Client: One glutamate on a target helix stands out, ringed by lysines and tyrosines from my nanobody. The target is a cysteine-rich VLP domain-containing protein from Bacillota.

Target sequence: MENRFCKRCLLDVIFEEAEYKNMKEYIESISEHIKTEEHEYARRLNFCLQCDNLINGMCKICGCFVEMRAAVKTNYCPSIEKKW

Starting nanobody: DVQLVESGGGSVQAGGSLRLSCAASGRTSSLKMMAWFRQAPGKEREFVVAIILKYGFASYADSVKGRFTISVDNAKDTVYLQMNSLKPEDTAVYYCAASRIYSTIPRSYDYWGLGTQVTVSS

Modelled complex:
């Protein structure tokens, strides 16, 4: 993911249905051998749920939807604290 | 096919405690997450706490950390919210919500209760 300003961080309001569908399709398309296992996926998202950097489903550090980033085994939390 | 019913709301003085319950019925085995949201008059609905049912992982909004505790009774398909050290700012309608997927996005919650009023007077 490129490091850029997350314009969606300024919008507390609406996660568009099209973006939600695209995110779900991406996660479903991840091949089994690189997809994060269920327990670890739940663990990762739980940290994001309580993280100050979470804005409307996106992490403001990397500008990506946390559901997508957490769904790949080799990805990691982009914060200095490495919360997951 | 899933219904959520909140209970336990009421009025309390600042510093007091309340315990909310959310009973799920219907096809509850499909649920992955349950959460509490709240909405004060004239404000947007805000996240309070979520729990991942299978693993018991809980996440709290900063404004309630250390004061609120979520728990689940899987035998009764019921989630509880113990609210301690209540403040006037906690005054809101509290909504129970449930999702069939793991998600950080409120839109993923397909099932919502009608809400229970919590009023904290100073």
């Amino acid at each position: 993911m490129e490091n850029r300003f997350c314009k969606r961080c300024l919008l507390d309001v609406i996660f568009e249905e099209a973006e939600y569908k695209n995110m779900k399709e991406y996660i479903e398309s991840i091949s089994e051998h690189i997809k994060t296992e269920e327990h670890e996926y739940a663990r990762r998202l739980n940290f994001c749920l309580q993280c100050d950097n979470l804005i409307n489903g996106m992490c403001k550090i990397c500008g990506c939807f946390v559901e997508m980033r957490a769904a790949v085994k080799t990805n990691y939390c982009p914060s200095i604290e490495k919360k997951w | 096919d899933v219904q959520l019913v909140e209970s336990g709301g009421g009025s309390v003085q600042a510093g007091g405690s309340l315990r909310l319950s959310c009973a799920a019925s219907g096809r509850t085995s499909s649920l992955k997450m349950m959460a509490w949201f709240r909405q004060a008059p004239g404000k947007e609905r805000e996240f309070v706490v979520a729990i991942i049912l299978k693993y018991g992982f809980a996440s709290y909004a900063d404004s309630v950390k250390g004061r609120f505790t979520i728990s689940v009774d899987n035998a009764k398909d019921t989630v509880y919210l113990q609210m301690n050290s209540l403040k006037p700012e906690d005054t809101a309608v509290y909504y129970c919500a449930a999702s069939r997927i793991y998600s950080t996005i409120p839109r993923s919650y397909d099932y919502w209760g009608l809400g229970t009023q919590v009023t904290v007077s100073s």

Consultant: That is target E38, numbering sequentially along each chain rather than by an antibody scheme. All structures and binding effects here are computed, not measured. We compare each mutant with the incumbent, the best design so far.

Client: In CDR2, Y55 hydrogen-bonds to target E38 and rests against H39 and A42. How does Y55T fare against the starting design?

Consultant: It is predicted to fare far worse. No reliable bound structure emerges, but threonine is probably too short to reach the glutamate or cover the helix as the ring does.

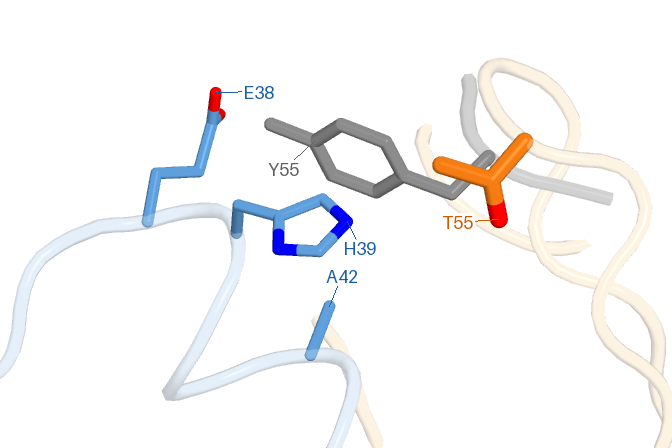
Y55T is overlaid on the earlier pose near target E38, H39 and A42, with the old side chain gray, the new one orange and target residues blue. These views use one predicted model apiece and draw its polar contacts as dashes; the discussion ignores those that don't recur across predictions.

Client: Y102 in CDR3 also hydrogen-bonds to target E38, and lies against it, Y41 and A42. Is Y102N expected to increase affinity?

Consultant: No, a large decrease is expected, and the mutant's placement is uncertain. Asparagine can form hydrogen bonds, but presumably lacks the reach and broad surface this patch needs.

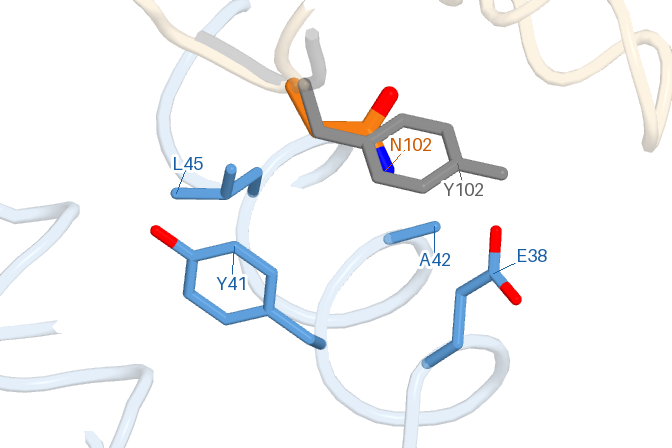
Y102N is shown with target E38, Y41, A42 and L45.

Client: In CDR1, K32 forms a salt bridge with target E38, while M33 grazes target L49. Is K32Y with M33Y an improvement or a regression?

Consultant: A predicted regression, with no dependable geometry to inspect. Losing the charge pair could hurt, as could fitting in the bulky rings, so neither edit takes the blame alone.

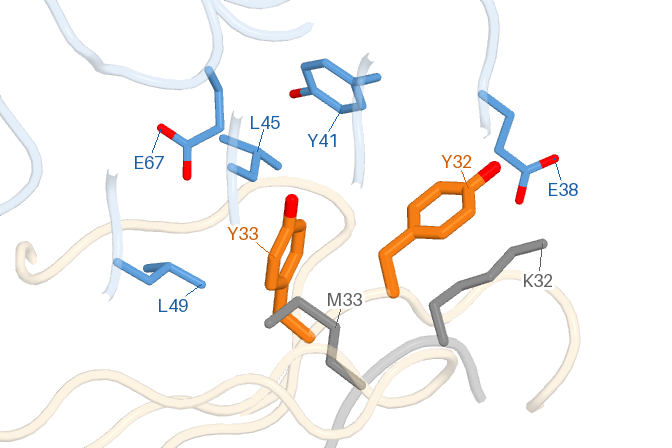
K32Y and M33Y are shown with target E38, Y41, L45, L49 and E67.

Client: S103 in CDR3 hydrogen-bonds to target E67. Does S103N compromise recognition?

Consultant: Yes, predicted recognition suffers. The new contacts are unclear, though the larger amide may be unable to meet the glutamate where the small hydroxyl does.

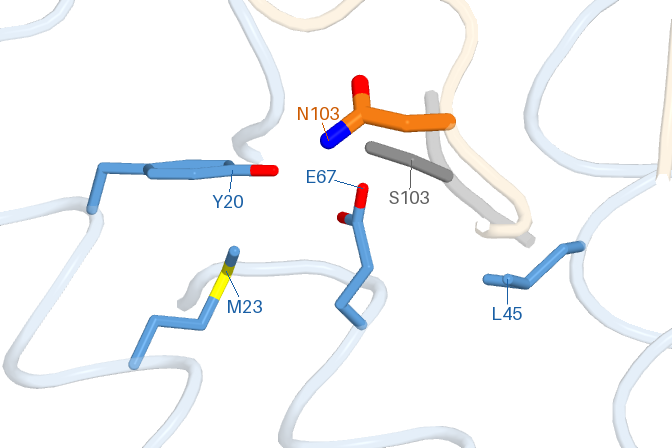
S103N is overlaid on the earlier pose beside target Y20, M23, L45 and E67.

Client: S59 in CDR2 hydrogen-bonds to the side chain and backbone of target N46, and touches L49 and Q50. Does S59D do anything to binding at all?

Consultant: Yes, it greatly weakens predicted binding, leaving no trustworthy pose. Aspartate cannot donate a hydrogen bond as serine's hydroxyl can, and its charge is probably costly beside a leucine.

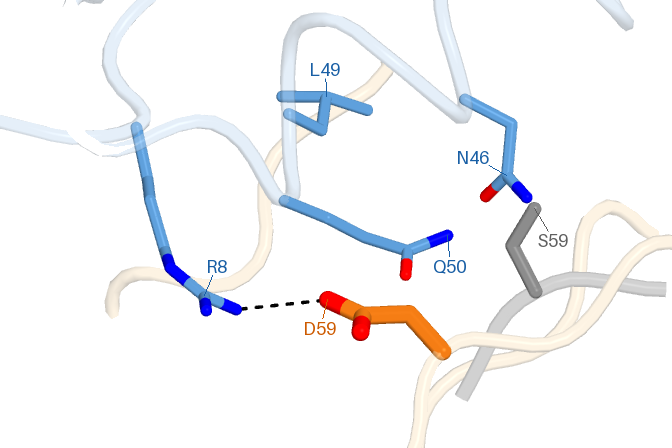
S59D is shown with target R8, N46, L49 and Q50.

Client: A50 in CDR2 only brushes target L49. How does A50D compare with the incumbent?

Consultant: It fares worse in the prediction. Aspartate still hardly meets L49, while binder S59 loses its hydrogen bonds to target N46 and binder I105 leaves target E67. Binder Y55 gains a bond to the backbone of target H39, but the added charge seems to unsettle the interface overall.

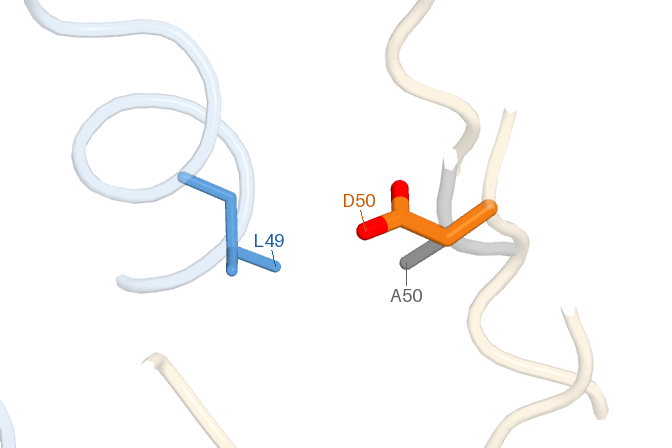
A50D is shown beside target L49.

Client: In CDR3, Y102 bonds to target E38, and R107 pairs with target E17 while touching F15 and bonding to its backbone. Should Y102F with R107L raise affinity?

Consultant: No, a decrease is expected, and the binding arrangement is unresolved. Both edits remove polar groups that engage target glutamates, a plausible cost that cannot be divided between them.

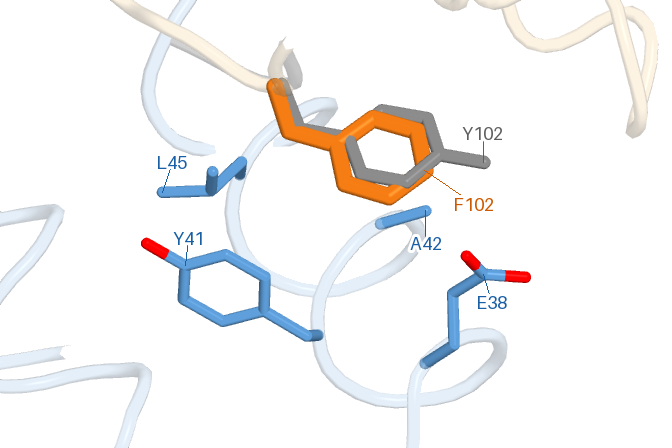
Y102F is shown with target E38, Y41, A42 and L45.

Client: Binder A50 skims target L49, and T104 in CDR3 sits against target L45, L49 and V66. Is A50W with T104I a step forward or back?

Consultant: A step back in predicted binding, without a convincing pose. Extra bulk may crowd this hydrophobic patch, but either edit could be responsible. The starting design remains the incumbent.

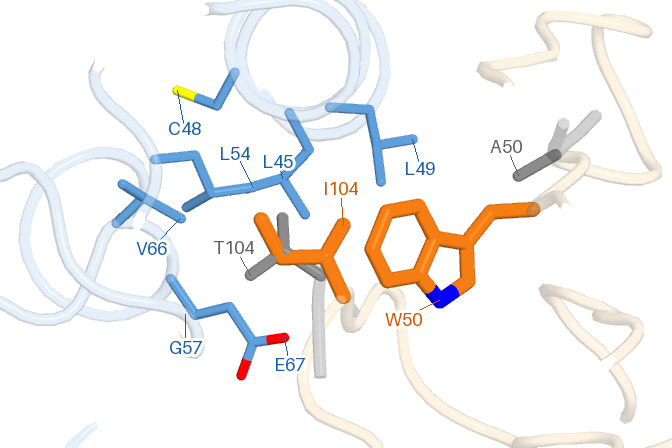
T104I and A50W are shown with target residues including L45, L49, L54, V66 and E67.

Client: I52 in CDR2 contacts target A42. Does I52M compromise recognition?

Consultant: No, predicted recognition improves, and I52M is carried forward. Methionine keeps target A42 and also reaches L45 and N46, probably because its long, flexible chain can follow the helix. Binder Y55 now presses against target E38 too. The gain comes despite lost hydrogen bonds from binder Y102 to target E38 and from binder R107 to the backbone of target F15.

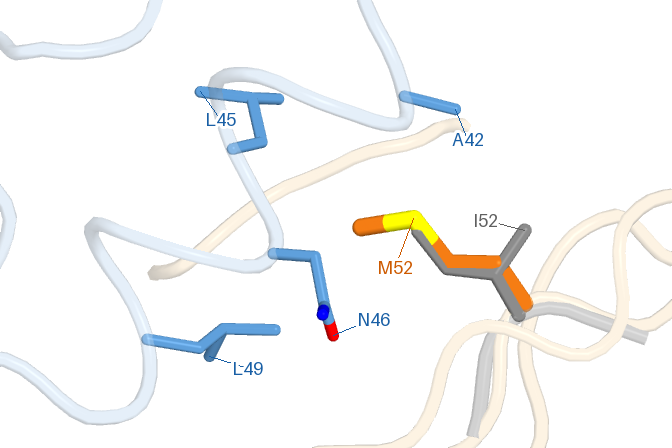
I52M is shown with target A42, L45, N46 and L49.

Client: In this new incumbent, T104 touches target L45, L49, L54, V66 and E67, bonding to E67 through both hydroxyl and backbone. Does T104V make any difference?

Consultant: Yes, it strengthens modelled binding and joins the incumbent. Valine keeps those neighbours and the backbone bond, giving up the hydroxyl's bond. It is nearly threonine's shape, so the likely benefit is a nonpolar group in largely nonpolar surroundings.

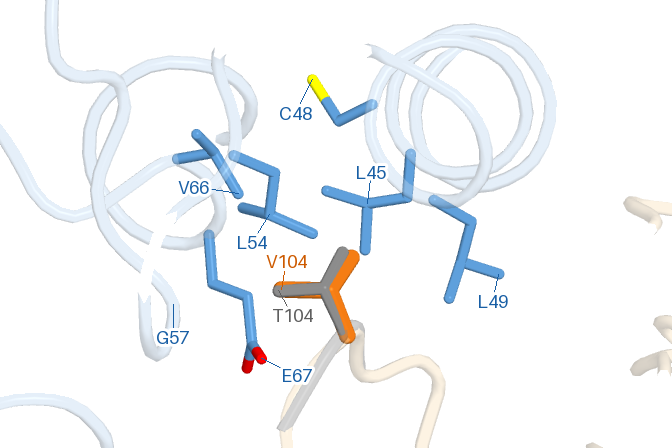
T104V is shown with target residues including L45, L49, L54, V66 and E67.

Client: The backbone of A58 in CDR2 now hydrogen-bonds to target N46. How does A58P fare?

Consultant: Far worse, by prediction. Proline only grazes target N46 and Q50, although binder R107 picks up target E16. Proline has no backbone amide hydrogen and restricts the chain's shape, either of which could explain the lost bond.

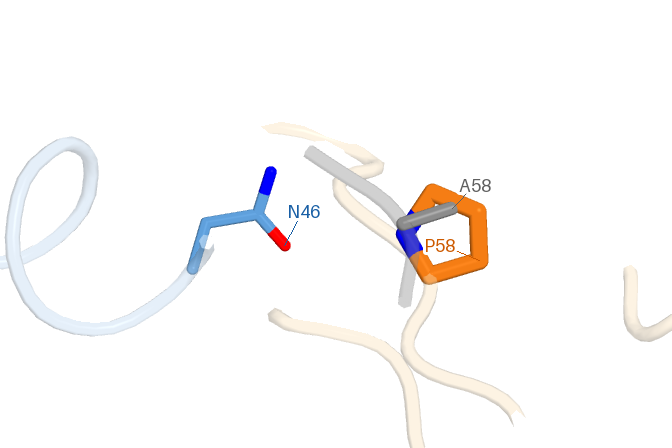
A58P is shown beside target N46.

Client: The incumbent's R107 forms a salt bridge with target E17 and leans on Y20. Is R107L expected to increase affinity when combined with A58P at the N46 contact?

Consultant: No, a large decrease is expected. Leucine keeps target Y20 without the salt bridge, and proline again lacks the backbone bond. Binder F57 loses target H39 and R43, and binder V104 loses target L45, though binder Y102 regains its E38 bond. The proline alone could account for the decline.

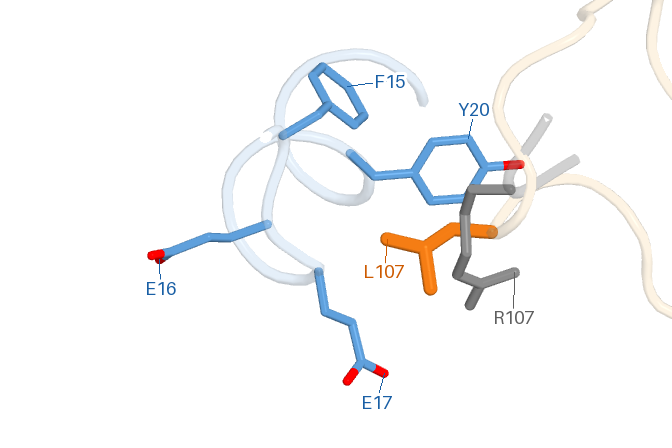
R107L is shown with target F15, E16, E17 and Y20.

Client: With those same contacts to target N46, E17 and Y20 in play, is A58P with R107A an improvement or a regression?

Consultant: A large predicted regression. Alanine still touches target Y20, but the E17 salt bridge goes, as does the one from binder K54 to target E38, and binder F57 again loses contacts. Gains at binder M33, I101 and Y102 do not compensate. Every A58P mutant does badly, so these pairs say little about R107 itself.

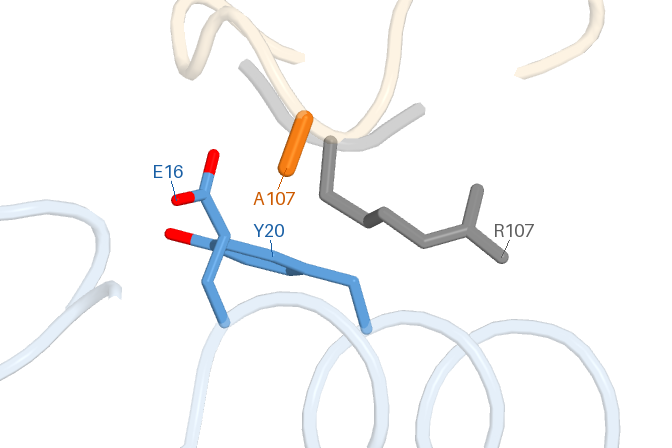
R107A is shown near target E16 and Y20, with the old binder overlaid on the new pose.

Client: I101 in CDR3 scarcely reaches target Y20. Does I101E compromise recognition?

Consultant: No, predicted recognition is about the same. Glutamate lies against target K24, which also bonds to the backbone of binder Y102. Those gains may merely offset the cost of taking charged groups partly out of water. The incumbent keeps I101.

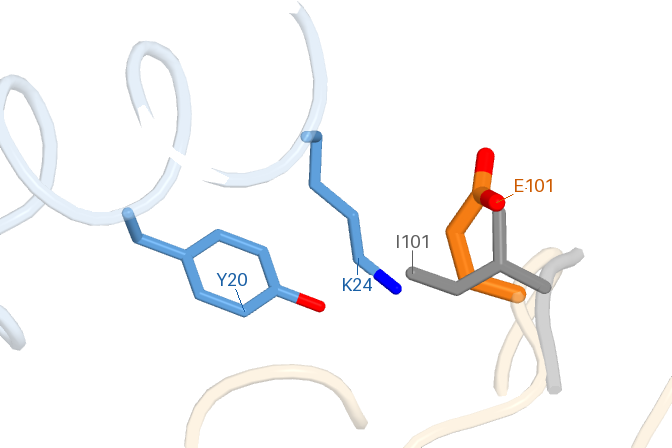
I101E is shown with target Y20 and K24.

Client: I105 in CDR3 touches target M23 and G57. Does I105F, together with I101E near target Y20, do anything to binding?

Consultant: Yes, the pair strengthens predicted binding, and both edits are kept. Phenylalanine retains target M23 and G57 and adds F15, Y20, F65 and E67. Binder E101 now hydrogen-bonds to target Y20 and forms a salt bridge with K24, while binder S59 gains a backbone bond to target N46. Since I101E alone is neutral, the ring filling an aromatic pocket probably makes the difference, though the edits may cooperate.

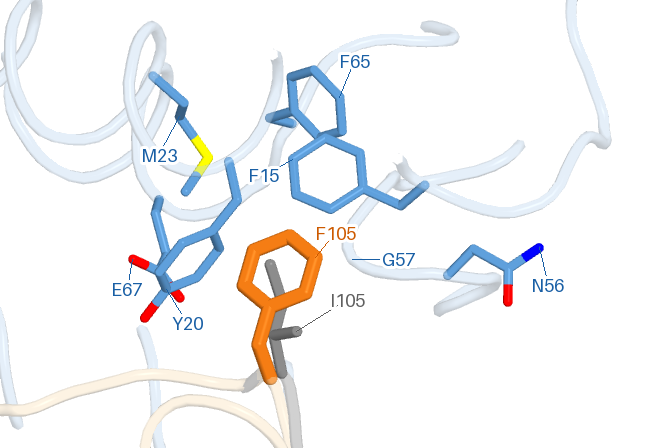
I105F is shown with target residues including F15, Y20, M23, G57, F65 and E67.

Client: Binder S103 still hydrogen-bonds to target E67. How does S103Q fare against this incumbent?

Consultant: It is predicted to fare far worse. Glutamine loses that bond and makes only glancing contacts. Binder E101 loses its bond to target Y20, and binder R107 leaves target E17 and Y20, although binder S108 now touches Y20. Taken with S103N, this suggests that larger amides fit poorly here.

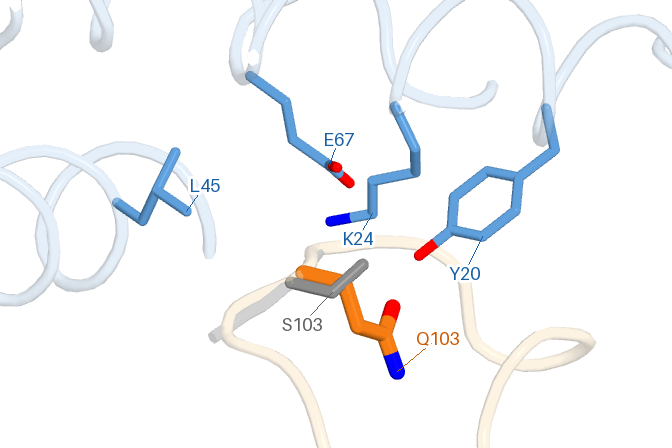
S103Q is shown with target Y20, K24, L45 and E67.

Client: M33 in CDR1 makes only marginal contact with target L49. Is M33R expected to increase affinity?

Consultant: No, a decrease is expected. Arginine finds no stable partner on the target, binder S59 loses its backbone bond to target N46, and binder V104 loses target L45. The effect looks indirect, perhaps because methionine supports the neighbouring loops.

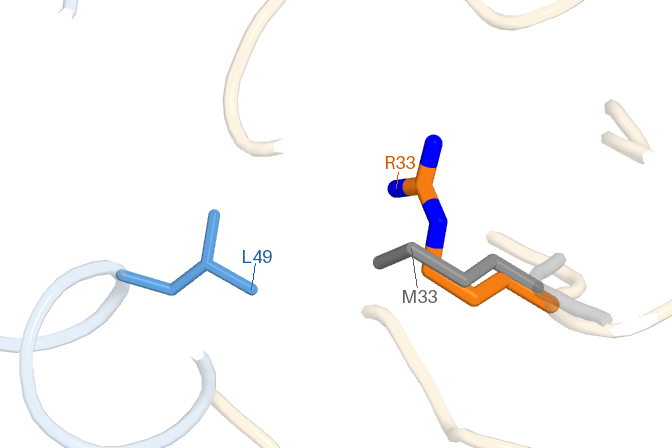
M33R is shown beside target L49.

Client: F57 in CDR2 covers target H39, A42, R43 and N46. Is F57Y an improvement or a regression?

Consultant: Neither, as predicted binding is on par. Tyrosine keeps those contacts and adds a hydrogen bond to target H39. However, the backbone bonds from binder A58 and S59 to target N46 disappear, along with binder E101's bond to target Y20. The changes plausibly cancel, and F57 stays.

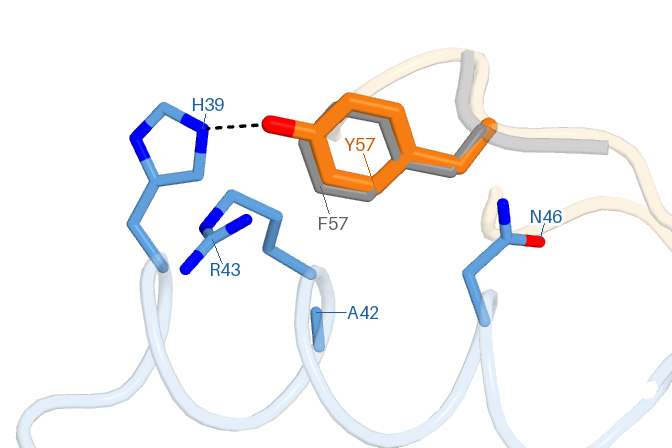
F57Y is shown with target H39, A42, R43 and N46.

Client: Which design comes out best overall?

Consultant: The one carrying I52M, I101E, T104V and I105F. It is predicted to bind far better than the start, with a confidently modelled interface.

Final sequence: DVQLVESGGGSVQAGGSLRLSCAASGRTSSLKMMAWFRQAPGKEREFVVAIMLKYGFASYADSVKGRFTISVDNAKDTVYLQMNSLKPEDTAVYYCAASREYSVFPRSYDYWGLGTQVTVSS

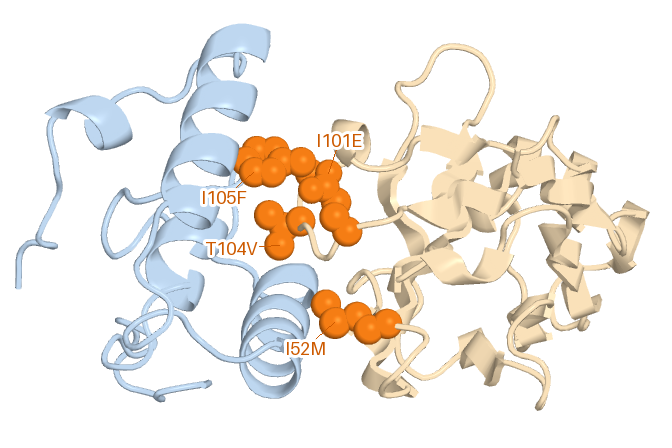
The final complex shows the target in pale blue and the binder in pale orange, with side chains that differ from the start as orange spheres.

Client: So what does this target want from a binder?

Consultant: The predictions favor aromatic rings at binder positions 55, 57 and 102 along the helix bearing target E38 and A42, with flexible M52 reaching L45 and N46. They also favor a compact nonpolar valine at binder 104 against the target's leucines, and phenylalanine at 105 among target F15, Y20 and F65.

Around that core, the favored design keeps small serines at binder 59 and 103, bonding to target N46 and E67 respectively, and a backbone at 58 that can bond to N46. Binder K32 and K54 face target E38, binder R107 faces target E17, and binder E101 faces target K24, though the separate worth of each salt bridge is unsettled.

The predictions argue against replacing binder Y55 or Y102 with short polar residues, and against aspartate at 50 or 59, proline at 58, arginine at 33 and amides at 103. An added hydrogen bond is no guarantee of a predicted gain, and the improvements here all involve a better hydrophobic fit.